# A nanobody against a CopG-family ribbon-helix-helix protein

The target is a CopG-family ribbon-helix-helix protein from a Chloroflexota bacterium, or possibly one domain of it: MHGVQETAMSKRKVSIGIGDVALRRLDELGRESGESRSAAAARLVEEGLRMARHPGIVFRDGATGRRPALADGPQVWVLAEIFREMPLDNTEAIERAADYTAALMELTREQLSEAINYYLDYRDEIDEWIRRNDEAAEQAYAEWVRKQELARA

The starting nanobody, numbered sequentially rather than by an antibody scheme: EVQLVESGGGVVQPGRSLRLSCAASGFTFSRFFMHWVRQAPGKGLEWIGNIGKTGSTYYNPSLKSLVTISRDDSTNTLYLQMNSLRAEDTAIYYCARIIMFLIDGGFYFFDYSWGKGTLVTVSS

The two are predicted to dock like this:
């Protein structure tokens, strides 16, 4: 029996066949990440589809969560924040912003374009992370400065 | 092109107050932490303090009672109010935009933009 499809904003349930080796690897991954088999499978499908559309992007685990990043570069949200904060009101301004961001982050323009294209496809998700991270950074910054002052004293 | 232009420096007597300004252009001023730093003759850079996107301020503890940082996002201007000036406050004062992010629990520095500074001389 095939899975029941749920509408709008919710996950849709489907049934798929997976080989024994792949199933064991999925279960191993789920144990490492603390995910159920179903959750790990859903995540891998979503990430795989995103990487197929955006081949320069990978997903990496970090201390604050799993996030899209350039395969050989920084997390996408970092590049997006630098880029979007530059003037972008015409083609020349956009080109200057891209040149600046790529040079600053030691990337080619092609690598930067891969990150920005991903950002544009998932803007709401990344903008929400940036907002949350900015709040956390403001709270953490005073303590970080105090630690630097104490280390100097 | 990011530009930061400090002004308001000069020669002042000990015990007086002085307000410095920093005019910013070439970036979205309201979206960055802005900093004041200074360099006394023959010494290294000393961080004075910063102001965040929401107006929250943090100060070097040794200067906390003597300085106030403010910003006017409508005019892209950063301010430093200094009170009870002493000879040891003689320095070149710089405003700075520091591109620094909290990434997975650590702060990472990417860029440091600042102007030529404004000289404050405290002399009787």
């Amino acid at each position: 029996m095939h899975g029941v499809q749920e509408t709008a904003m919710s996950k849709r349930k489907v049934s798929i066949g997976i080989g024994d080796v792949a199933l064991r690897r999925l279960d191993e991954l789920g144990r490492e990440s603390g995910e159920s088999r179903s959750a790990a499978a859903a995540r891998l499908v979503e990430e795989g589809l995103r990487m197929a559309r955006h081949p320069g992007i990978v997903f990496r685990d970090g201390a604050t969560g799993r996030r899209p990043a350039l395969a050989d570069g920084p997390q996408v949200w970092v590049l997006a924040e630098i880029f979007r904060e530059m003037p972008l009101d015409n083609t020349e301004a956009i080109e200057r912003a891209a040149d600046y961001t790529a040079a600053l982050m030691e990337l080619t323009r092609e690598q930067l374009s891969e990150a920005i294209n991903y950002y544009l496809d998932y803007r709401d998700e990344i903008d929400e992370w940036i907002r949350r991270n900015d709040e956390a950074a403001e709270q953490a910054y005073a303590e970080w400065v105090r630690k630097q002052e104490l280390a100097r004293a | 092109e990011v530009q930061l232009v400090e002004s308001g420096g000069g020669v002042v007597q000990p015990g007086r107050s002085l307000r410095l300004s920093c005019a910013a252009s070439g970036f979205t001023f309201s979206r960055f932490f802005m900093h004041w730093v200074r360099q006394a003759p023959g010494k290294g850079l000393e961080w004075i303090g910063n102001i965040g996107k929401t107006g929250s301020t943090y100060y070097n503890p040794s200067l906390k009672s003597l300085v106030t940082i403010s910003r006017d996002d409508s005019t892209n201007t950063l301010y430093l109010q200094m009170n009870s000036l002493r000879a040891e406050d003689t320095a070149i004062y710089y405003c700075a935009r520091i591109i620094m992010f909290l990434i997975d629990g650590g702060f990472y520095f990417f860029d440091y933009s600042w102007g030529k500074g404004t000289l404050v001389t405290v002399s009787s």

All structures and changes in binding described here come from computation, not experiment.

## The binder's CDR3 and its neighbors

The first variant makes the binder replacements Leu102Phe and Phe110Tyr. Leu102 rests against target Ala136 and Ala137, with a backbone hydrogen bond to Asn133, while Phe110 touches target Met105. Predicted binding is essentially unchanged, so the starting nanobody remains the working design. Phe102 keeps the old contacts and reaches target Ala140, and Tyr110 adds target Leu104. Elsewhere, binder Thr28 gains a backbone hydrogen bond to target Glu85, while binder Arg97 loses its bond to target Tyr100. Extra contact need not mean a better design.

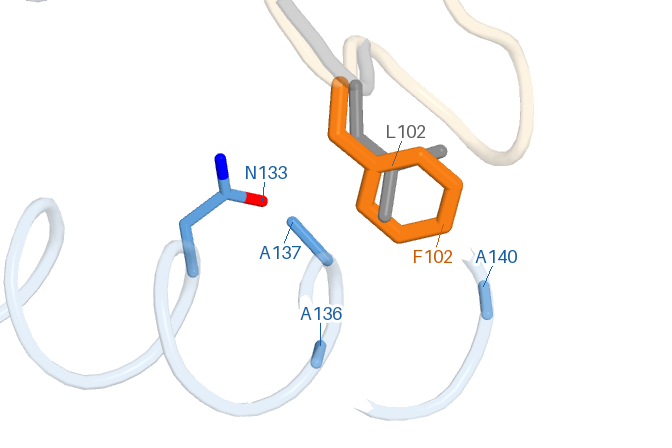
Leu102Phe beside target Asn133, Ala136, Ala137 and Ala140, with the old side chain gray, the new one orange and the target's residues blue. In every panel, a dashed line is a polar contact in that particular model; the discussion ignores those that don't recur across predictions.

Next come Met100Val and Phe101Tyr. Met100 lies against target Tyr141, and Phe101 sits among target Trp77, Val78, Glu81 and Ile82. The variant is far inferior by the score, and it cannot be placed reliably on the target. Valine may lack methionine's reach, or the tyrosine hydroxyl may be costly to bury.

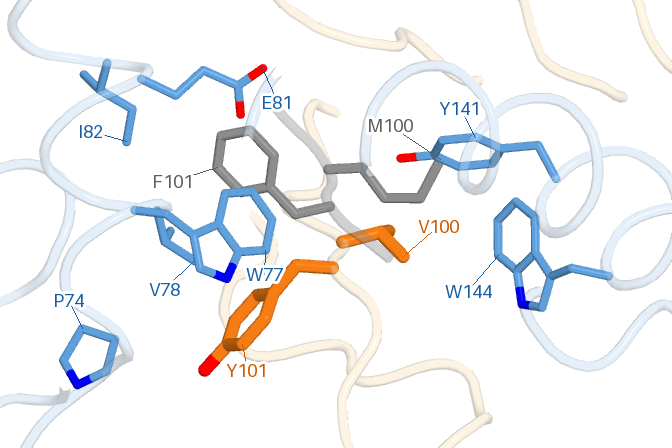
Phe101Tyr and Met100Val, with target Trp77, Val78, Glu81, Ile82 and Tyr141.

Phe32His changes a CDR1 ring that touches target Glu85, and Leu102Glu changes the leucine beside target Ala136 and Ala137. Predicted binding is much weaker. No dependable pose emerges, but a charged carboxylate seems a poor partner for those alanine methyl groups.

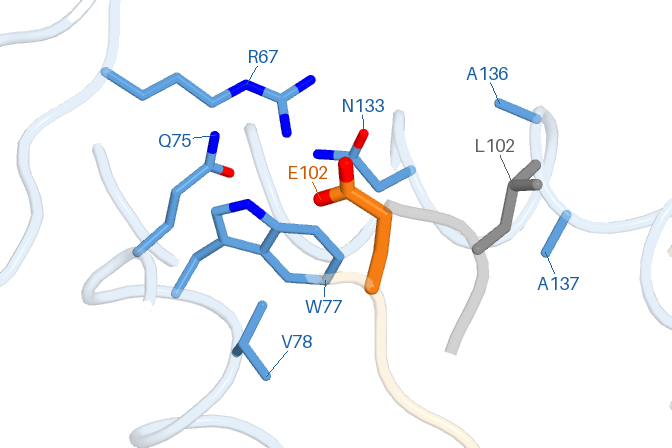
Leu102Glu near target Trp77, Asn133, Ala136 and Ala137.

## CDR2 and the polar contacts

Thr54Tyr is paired with Asp104Asn. Thr54 hydrogen-bonds to target Glu138, while Asp104 in CDR3 lies against target Gly62 and Ala63 and hydrogen-bonds to Ala63, Thr64 and Gln75. The pair underperforms in silico, and its placement is uncertain. Asparagine turns an acceptor oxygen into a donor group, which could upset that network, although the bulk of tyrosine may also matter.

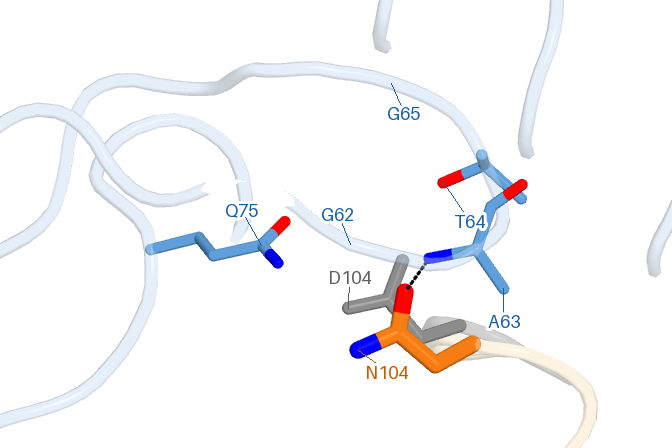
Asp104Asn beside target Gly62, Ala63, Thr64 and Gln75.

Thr54Ile alters the same partner of target Glu138, this time with Phe110His at the ring touching target Met105. Together they are predicted to destabilize the complex greatly. With no trustworthy structure, the cause is a guess: isoleucine has no hydroxyl to offer, and histidine is more polar than phenylalanine.

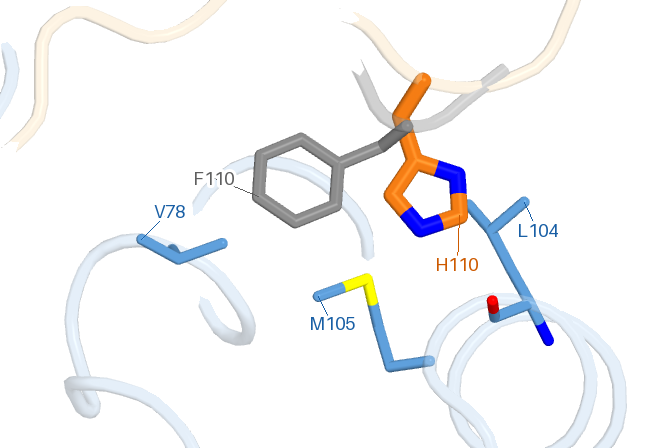
Phe110His with target Val78, Leu104 and Met105.

The next variant combines Lys53Asn and Ile103Val. Lys53 forms salt bridges with target Glu81 and Asp134, and Ile103 contacts target Trp77 and Val78. Predicted binding falls sharply, leaving no clear pose. A short, neutral asparagine cannot make those salt bridges, which is a plausible cause, though valine also offers less nonpolar surface than isoleucine.

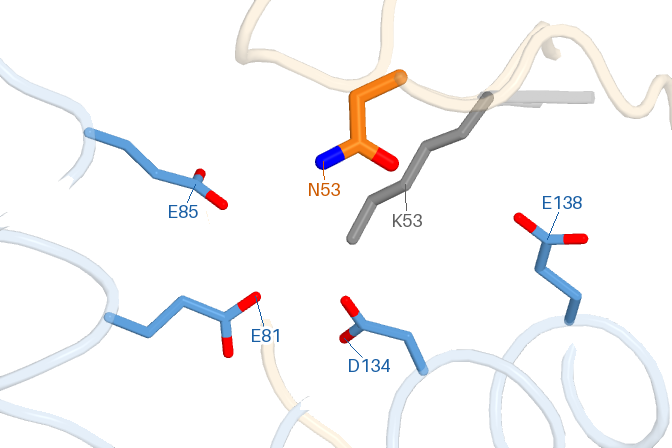
Lys53Asn among target Glu81, Glu85, Asp134 and Glu138.

## Side chains facing the target's helices

Tyr58Phe removes the hydroxyl from a CDR2 ring touching target Ala142, and Phe101Ile replaces the ring beside target Trp77, Val78, Glu81 and Ile82. By the score, this variant is far inferior. Its contacts cannot be read with confidence, so the loss cannot be assigned to either replacement.

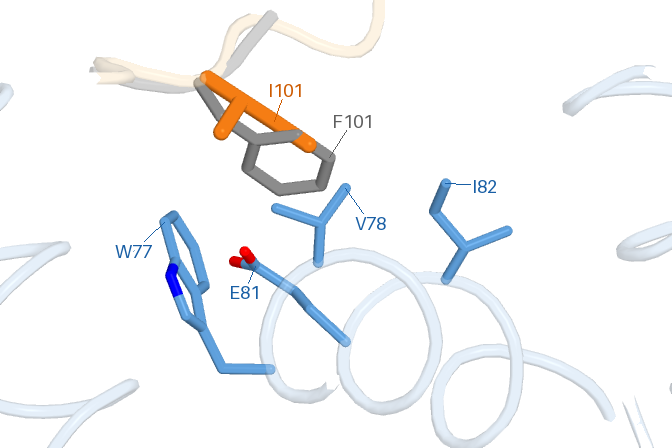
Phe101Ile with target Trp77, Val78, Glu81 and Ile82.

Phe33Asn and Phe101His change, respectively, a CDR1 ring resting on target Glu138 and the ring in the target's Trp77 and Ile82 patch. The pair is predicted to weaken binding severely, and no reliable arrangement is found. Both replacements add polarity where nonpolar packing may be needed.

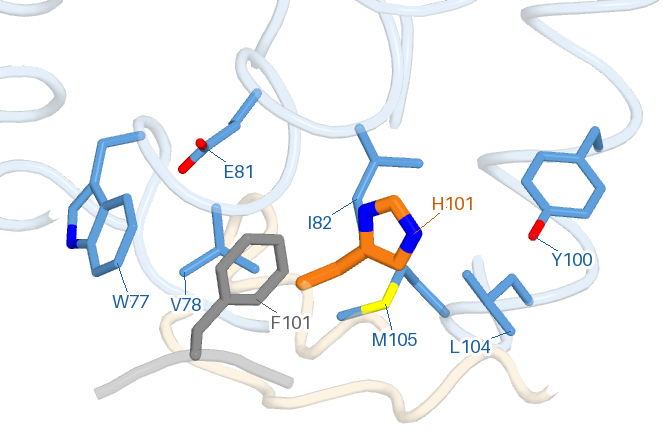
Phe101His, laid onto the earlier design's pose, near target Trp77, Val78, Glu81 and Ile82.

Phe33Trp enlarges the ring on target Glu138, while Asp111Phe replaces a CDR3 aspartate touching target Leu104. This variant underperforms badly in silico. The model does not settle on a pose; either new ring might crowd its surroundings, or the aspartate might help to shape CDR3.

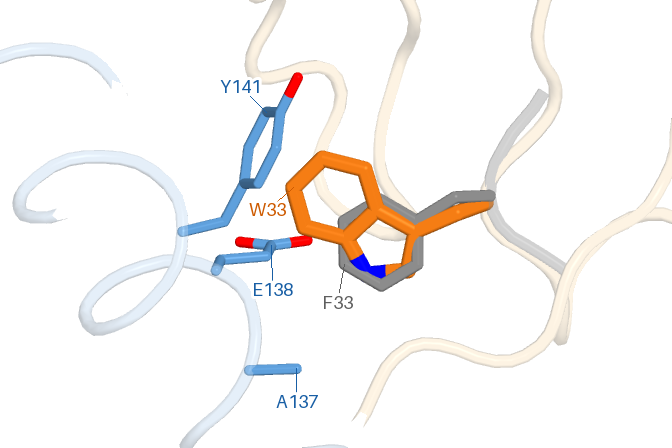
Phe33Trp beside target Ala137, Glu138 and Tyr141.

Still on the starting nanobody, Phe33Trp now joins Phe101Ile, changing the rings that meet target Glu138 and the target's Trp77, Val78, Glu81 and Ile82. Predicted binding is much stronger, and this variant becomes the working design. Trp33 spreads across target Ala137, Glu138 and Tyr141, while Ile101 keeps the old contacts except target Val78. Binder Ser56 gains packing and a backbone hydrogen bond with target Glu138, and binder Phe110 reaches target Leu104, although binder Trp47 leaves target Val145.

Each replacement has already appeared in a much poorer variant with a different partner. Perhaps the larger side chain at 33 and the smaller one at 101 together let the nanobody seat better. Alternatively, Tyr58Phe and Asp111Phe may account for those earlier losses. Either way, a poor pair does not rule out its members.

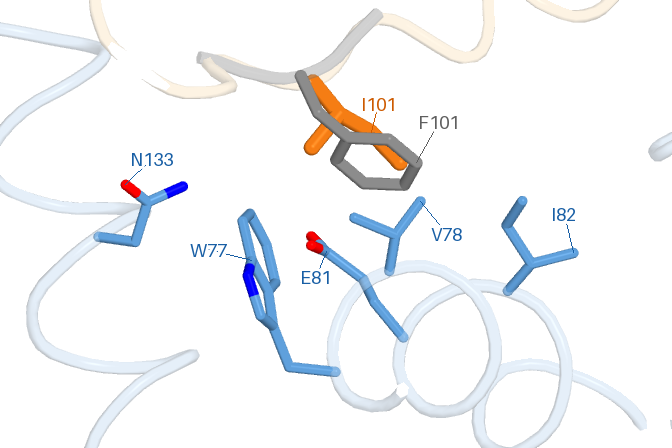
Phe101Ile among target Trp77, Val78, Glu81, Ile82 and Asn133.

## Around target Glu85 and Glu138

With Trp33 and Ile101 in place, the next replacements are Phe32His and Thr54Gln. Phe32 touches target Glu85, and Thr54 now lies against target Glu138, hydrogen-bonding to it through both backbone and side chain. The variant outperforms the working design in silico, and both replacements are carried forward. His32 still touches target Glu85, while Gln54 keeps the packing and backbone bond but lacks the side-chain bond. Binder Lys53 gains a salt bridge to target Glu85, and binder Ile99 regains contact with target Tyr100. The benefit may therefore be indirect, and neither replacement can be credited alone.

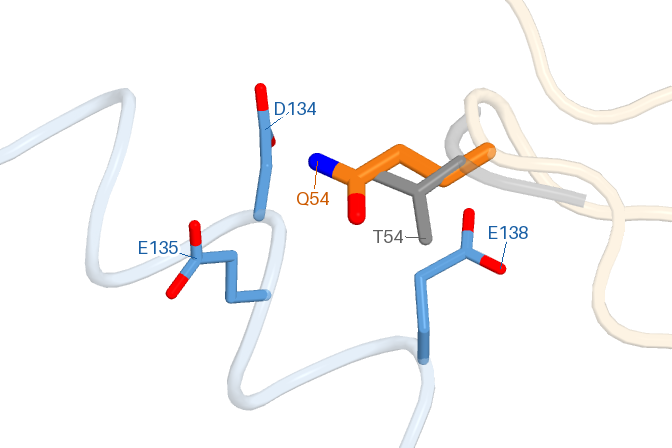
Thr54Gln near target Asp134, Glu135 and Glu138.

Asn50Tyr and Gly52Lys enlarge CDR2 residues that only graze target Tyr141 and Glu138, respectively. They are predicted to destabilize the complex substantially, and no credible pose remains. Light contact need not mean spare room: the new side chains may collide with the target or distort the loop.

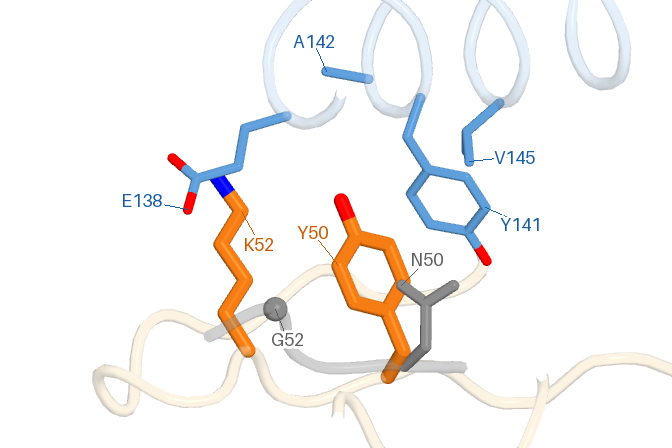
Asn50Tyr and Gly52Lys with target Glu138, Tyr141, Ala142 and Val145.

In CDR1, Arg31Asn accompanies Trp33Leu. Arg31 touches target Glu85 and hydrogen-bonds to the backbone of target Arg84, close to that residue's positive charge; Trp33 covers target Ala137, Glu138 and Tyr141. The result is far inferior by the score. Its geometry is uncertain, but any relief of charge repulsion seems outweighed by giving up the arginine's contacts, the broad indole ring, or both.

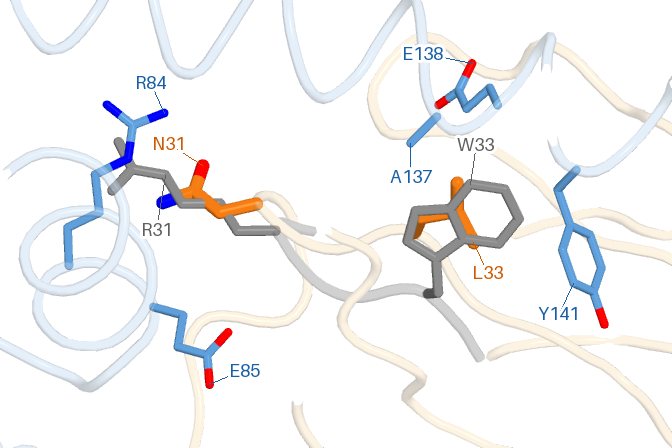
Trp33Leu and Arg31Asn with target Arg84, Glu85, Ala137, Glu138 and Tyr141.

## The center and rim of the interface

Ile101Phe restores the original ring, in company with Asp111Phe. Ile101 contacts target Trp77, Glu81 and Ile82, while Asp111 touches target Leu104 and now hydrogen-bonds to target Tyr100. Predicted binding is far weaker, with no secure placement. Both variants containing Asp111Phe fare poorly, which suggests a role for the aspartate, but Phe101 alongside Trp33 is also common to both.

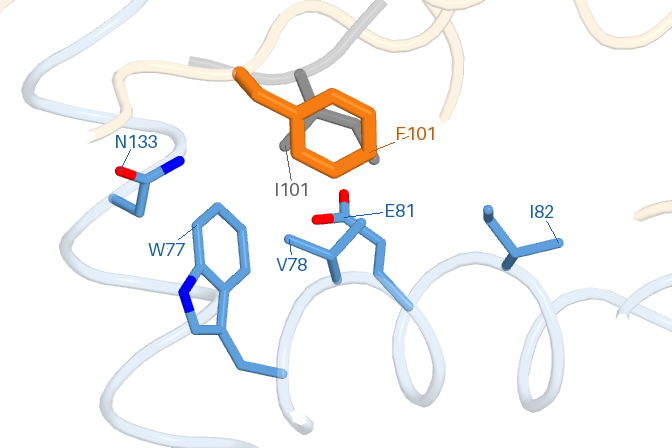
Ile101Phe beside target Trp77, Val78, Glu81 and Ile82.

His32Lys changes the residue against target Glu85, and Gly106Phe changes a CDR3 glycine that brushes target Trp144. The variant underperforms by a wide margin in silico. Lys32 does form a salt bridge with target Glu85, but binder Lys53 loses its own, and binder Arg31 no longer lies against that glutamate. Binder Trp33 loses target Ala137, and Phe106 finds no lasting partner. New contacts from binder Tyr58 to the target Glu138 backbone and from binder Phe110 to target Ile82 evidently do not compensate. The new salt bridge may merely displace an existing one, and CDR3 may need glycine's flexibility.

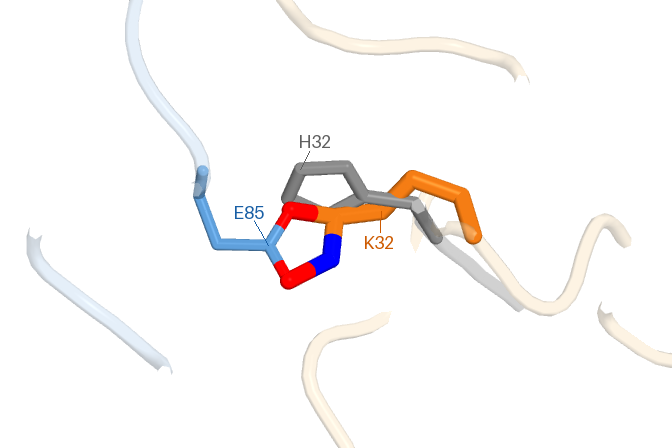
His32Lys beside target Glu85.

Tyr58Gly and Asp104Met come next. Tyr58 now lies along target Tyr141, Ala142 and Val145, and Asp104 hydrogen-bonds to target Thr64 and Gln75. The pair is predicted to weaken binding greatly. No convincing pose is available, but glycine has no side chain to pack and methionine cannot reproduce a carboxylate's hydrogen bonds, so either could be responsible.

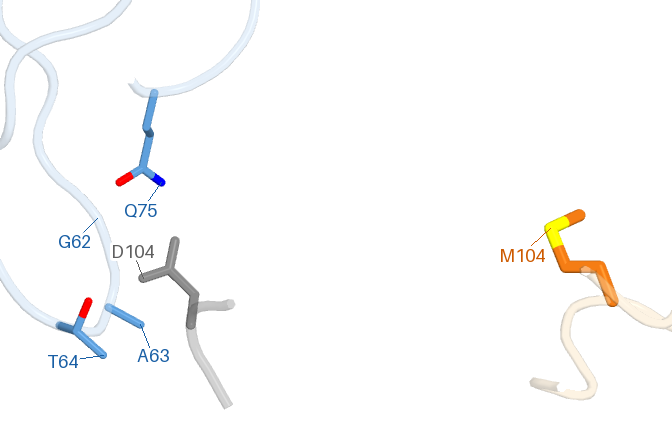
Asp104Met, laid onto the earlier design's pose, with target Gly62, Ala63, Thr64 and Gln75.

Trp33Tyr changes the ring over target Ala137, Glu138 and Tyr141, while Phe110Val changes the one against target Leu104 and Met105. This variant is much inferior by the score and cannot be positioned with confidence. Both side chains shrink, which may leave these helical surfaces poorly covered.

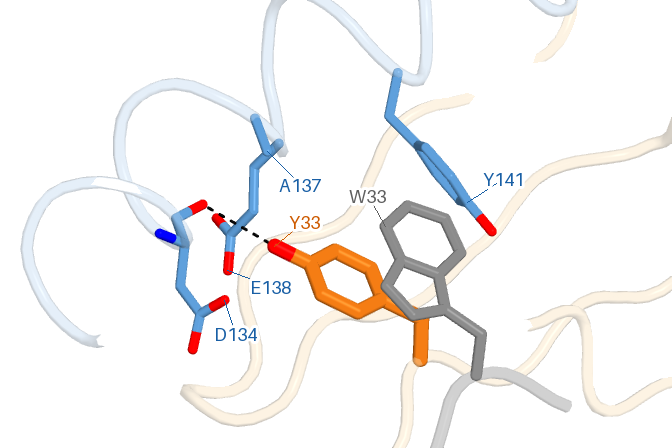
Trp33Tyr near target Asp134, Ala137, Glu138 and Tyr141.

His32Phe and Trp33Phe return CDR1 to its starting sequence, replacing the histidine on target Glu85 and the tryptophan on target Ala137, Glu138 and Tyr141. Predicted binding drops steeply, and the pose is unresolved. Ile101 and Gln54 are still present, so they appear insufficient without the CDR1 replacements. This fits a partnership between Trp33 and Ile101 without proving it.

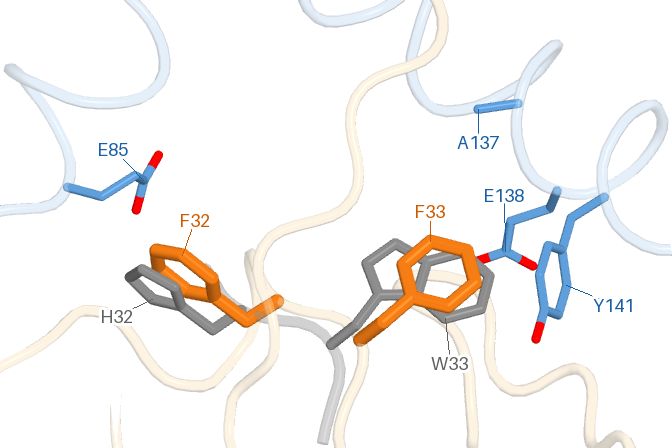
Trp33Phe and His32Phe with target Glu85, Ala137, Glu138 and Tyr141.

## The whole interface

The best design overall carries Phe32His, Phe33Trp, Thr54Gln and Phe101Ile. It is far superior to the start by the score, and its interface is predicted with confidence.

Its sequence: EVQLVESGGGVVQPGRSLRLSCAASGFTFSRHWMHWVRQAPGKGLEWIGNIGKQGSTYYNPSLKSLVTISRDDSTNTLYLQMNSLRAEDTAIYYCARIIMILIDGGFYFFDYSWGKGTLVTVSS

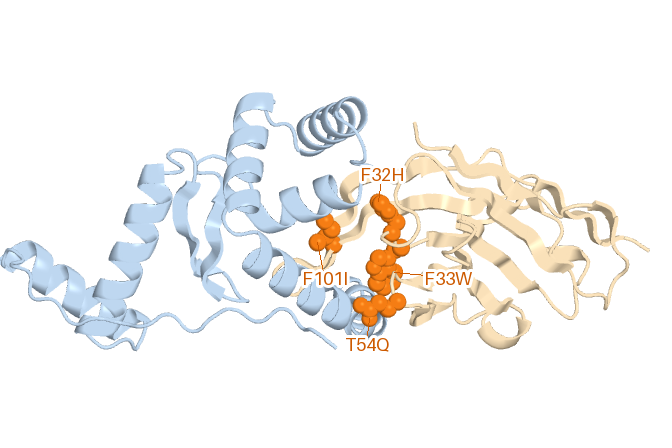
The final complex, with the target pale blue, the binder pale orange and the side chains that differ from the start as orange spheres.

The predictions favor a binder that covers the target's helices with well-fitted nonpolar side chains. The clearest preference is for a broad tryptophan at binder position 33, over target Ala137, Glu138 and Tyr141, together with a compact isoleucine at 101, against target Trp77, Glu81 and Ile82. Binder Tyr58, Met100, Leu102 and Phe107 line the target helix from Ala136 to Val145. Binder Ile103 covers target Trp77 and Val78, and binder Phe110 covers target Leu104 and Met105.

Among polar contacts, the predictions favor keeping a positive binder Lys53 amid target Glu81, Glu85 and Asp134, and aspartates at binder 104 and 111, the first bonding to target Thr64 and Gln75 and the second to target Tyr100. Binder His32 and Gln54 are favored as a pair beside the target's glutamates.

They disfavor variants that put polar or charged groups at binder 101 or 102, shrink Trp33, add bulk at 50 and 52 or at 106, or place a competing lysine at 32. Because every variant changes two residues, these preferences are firmer for the combinations than for any single position.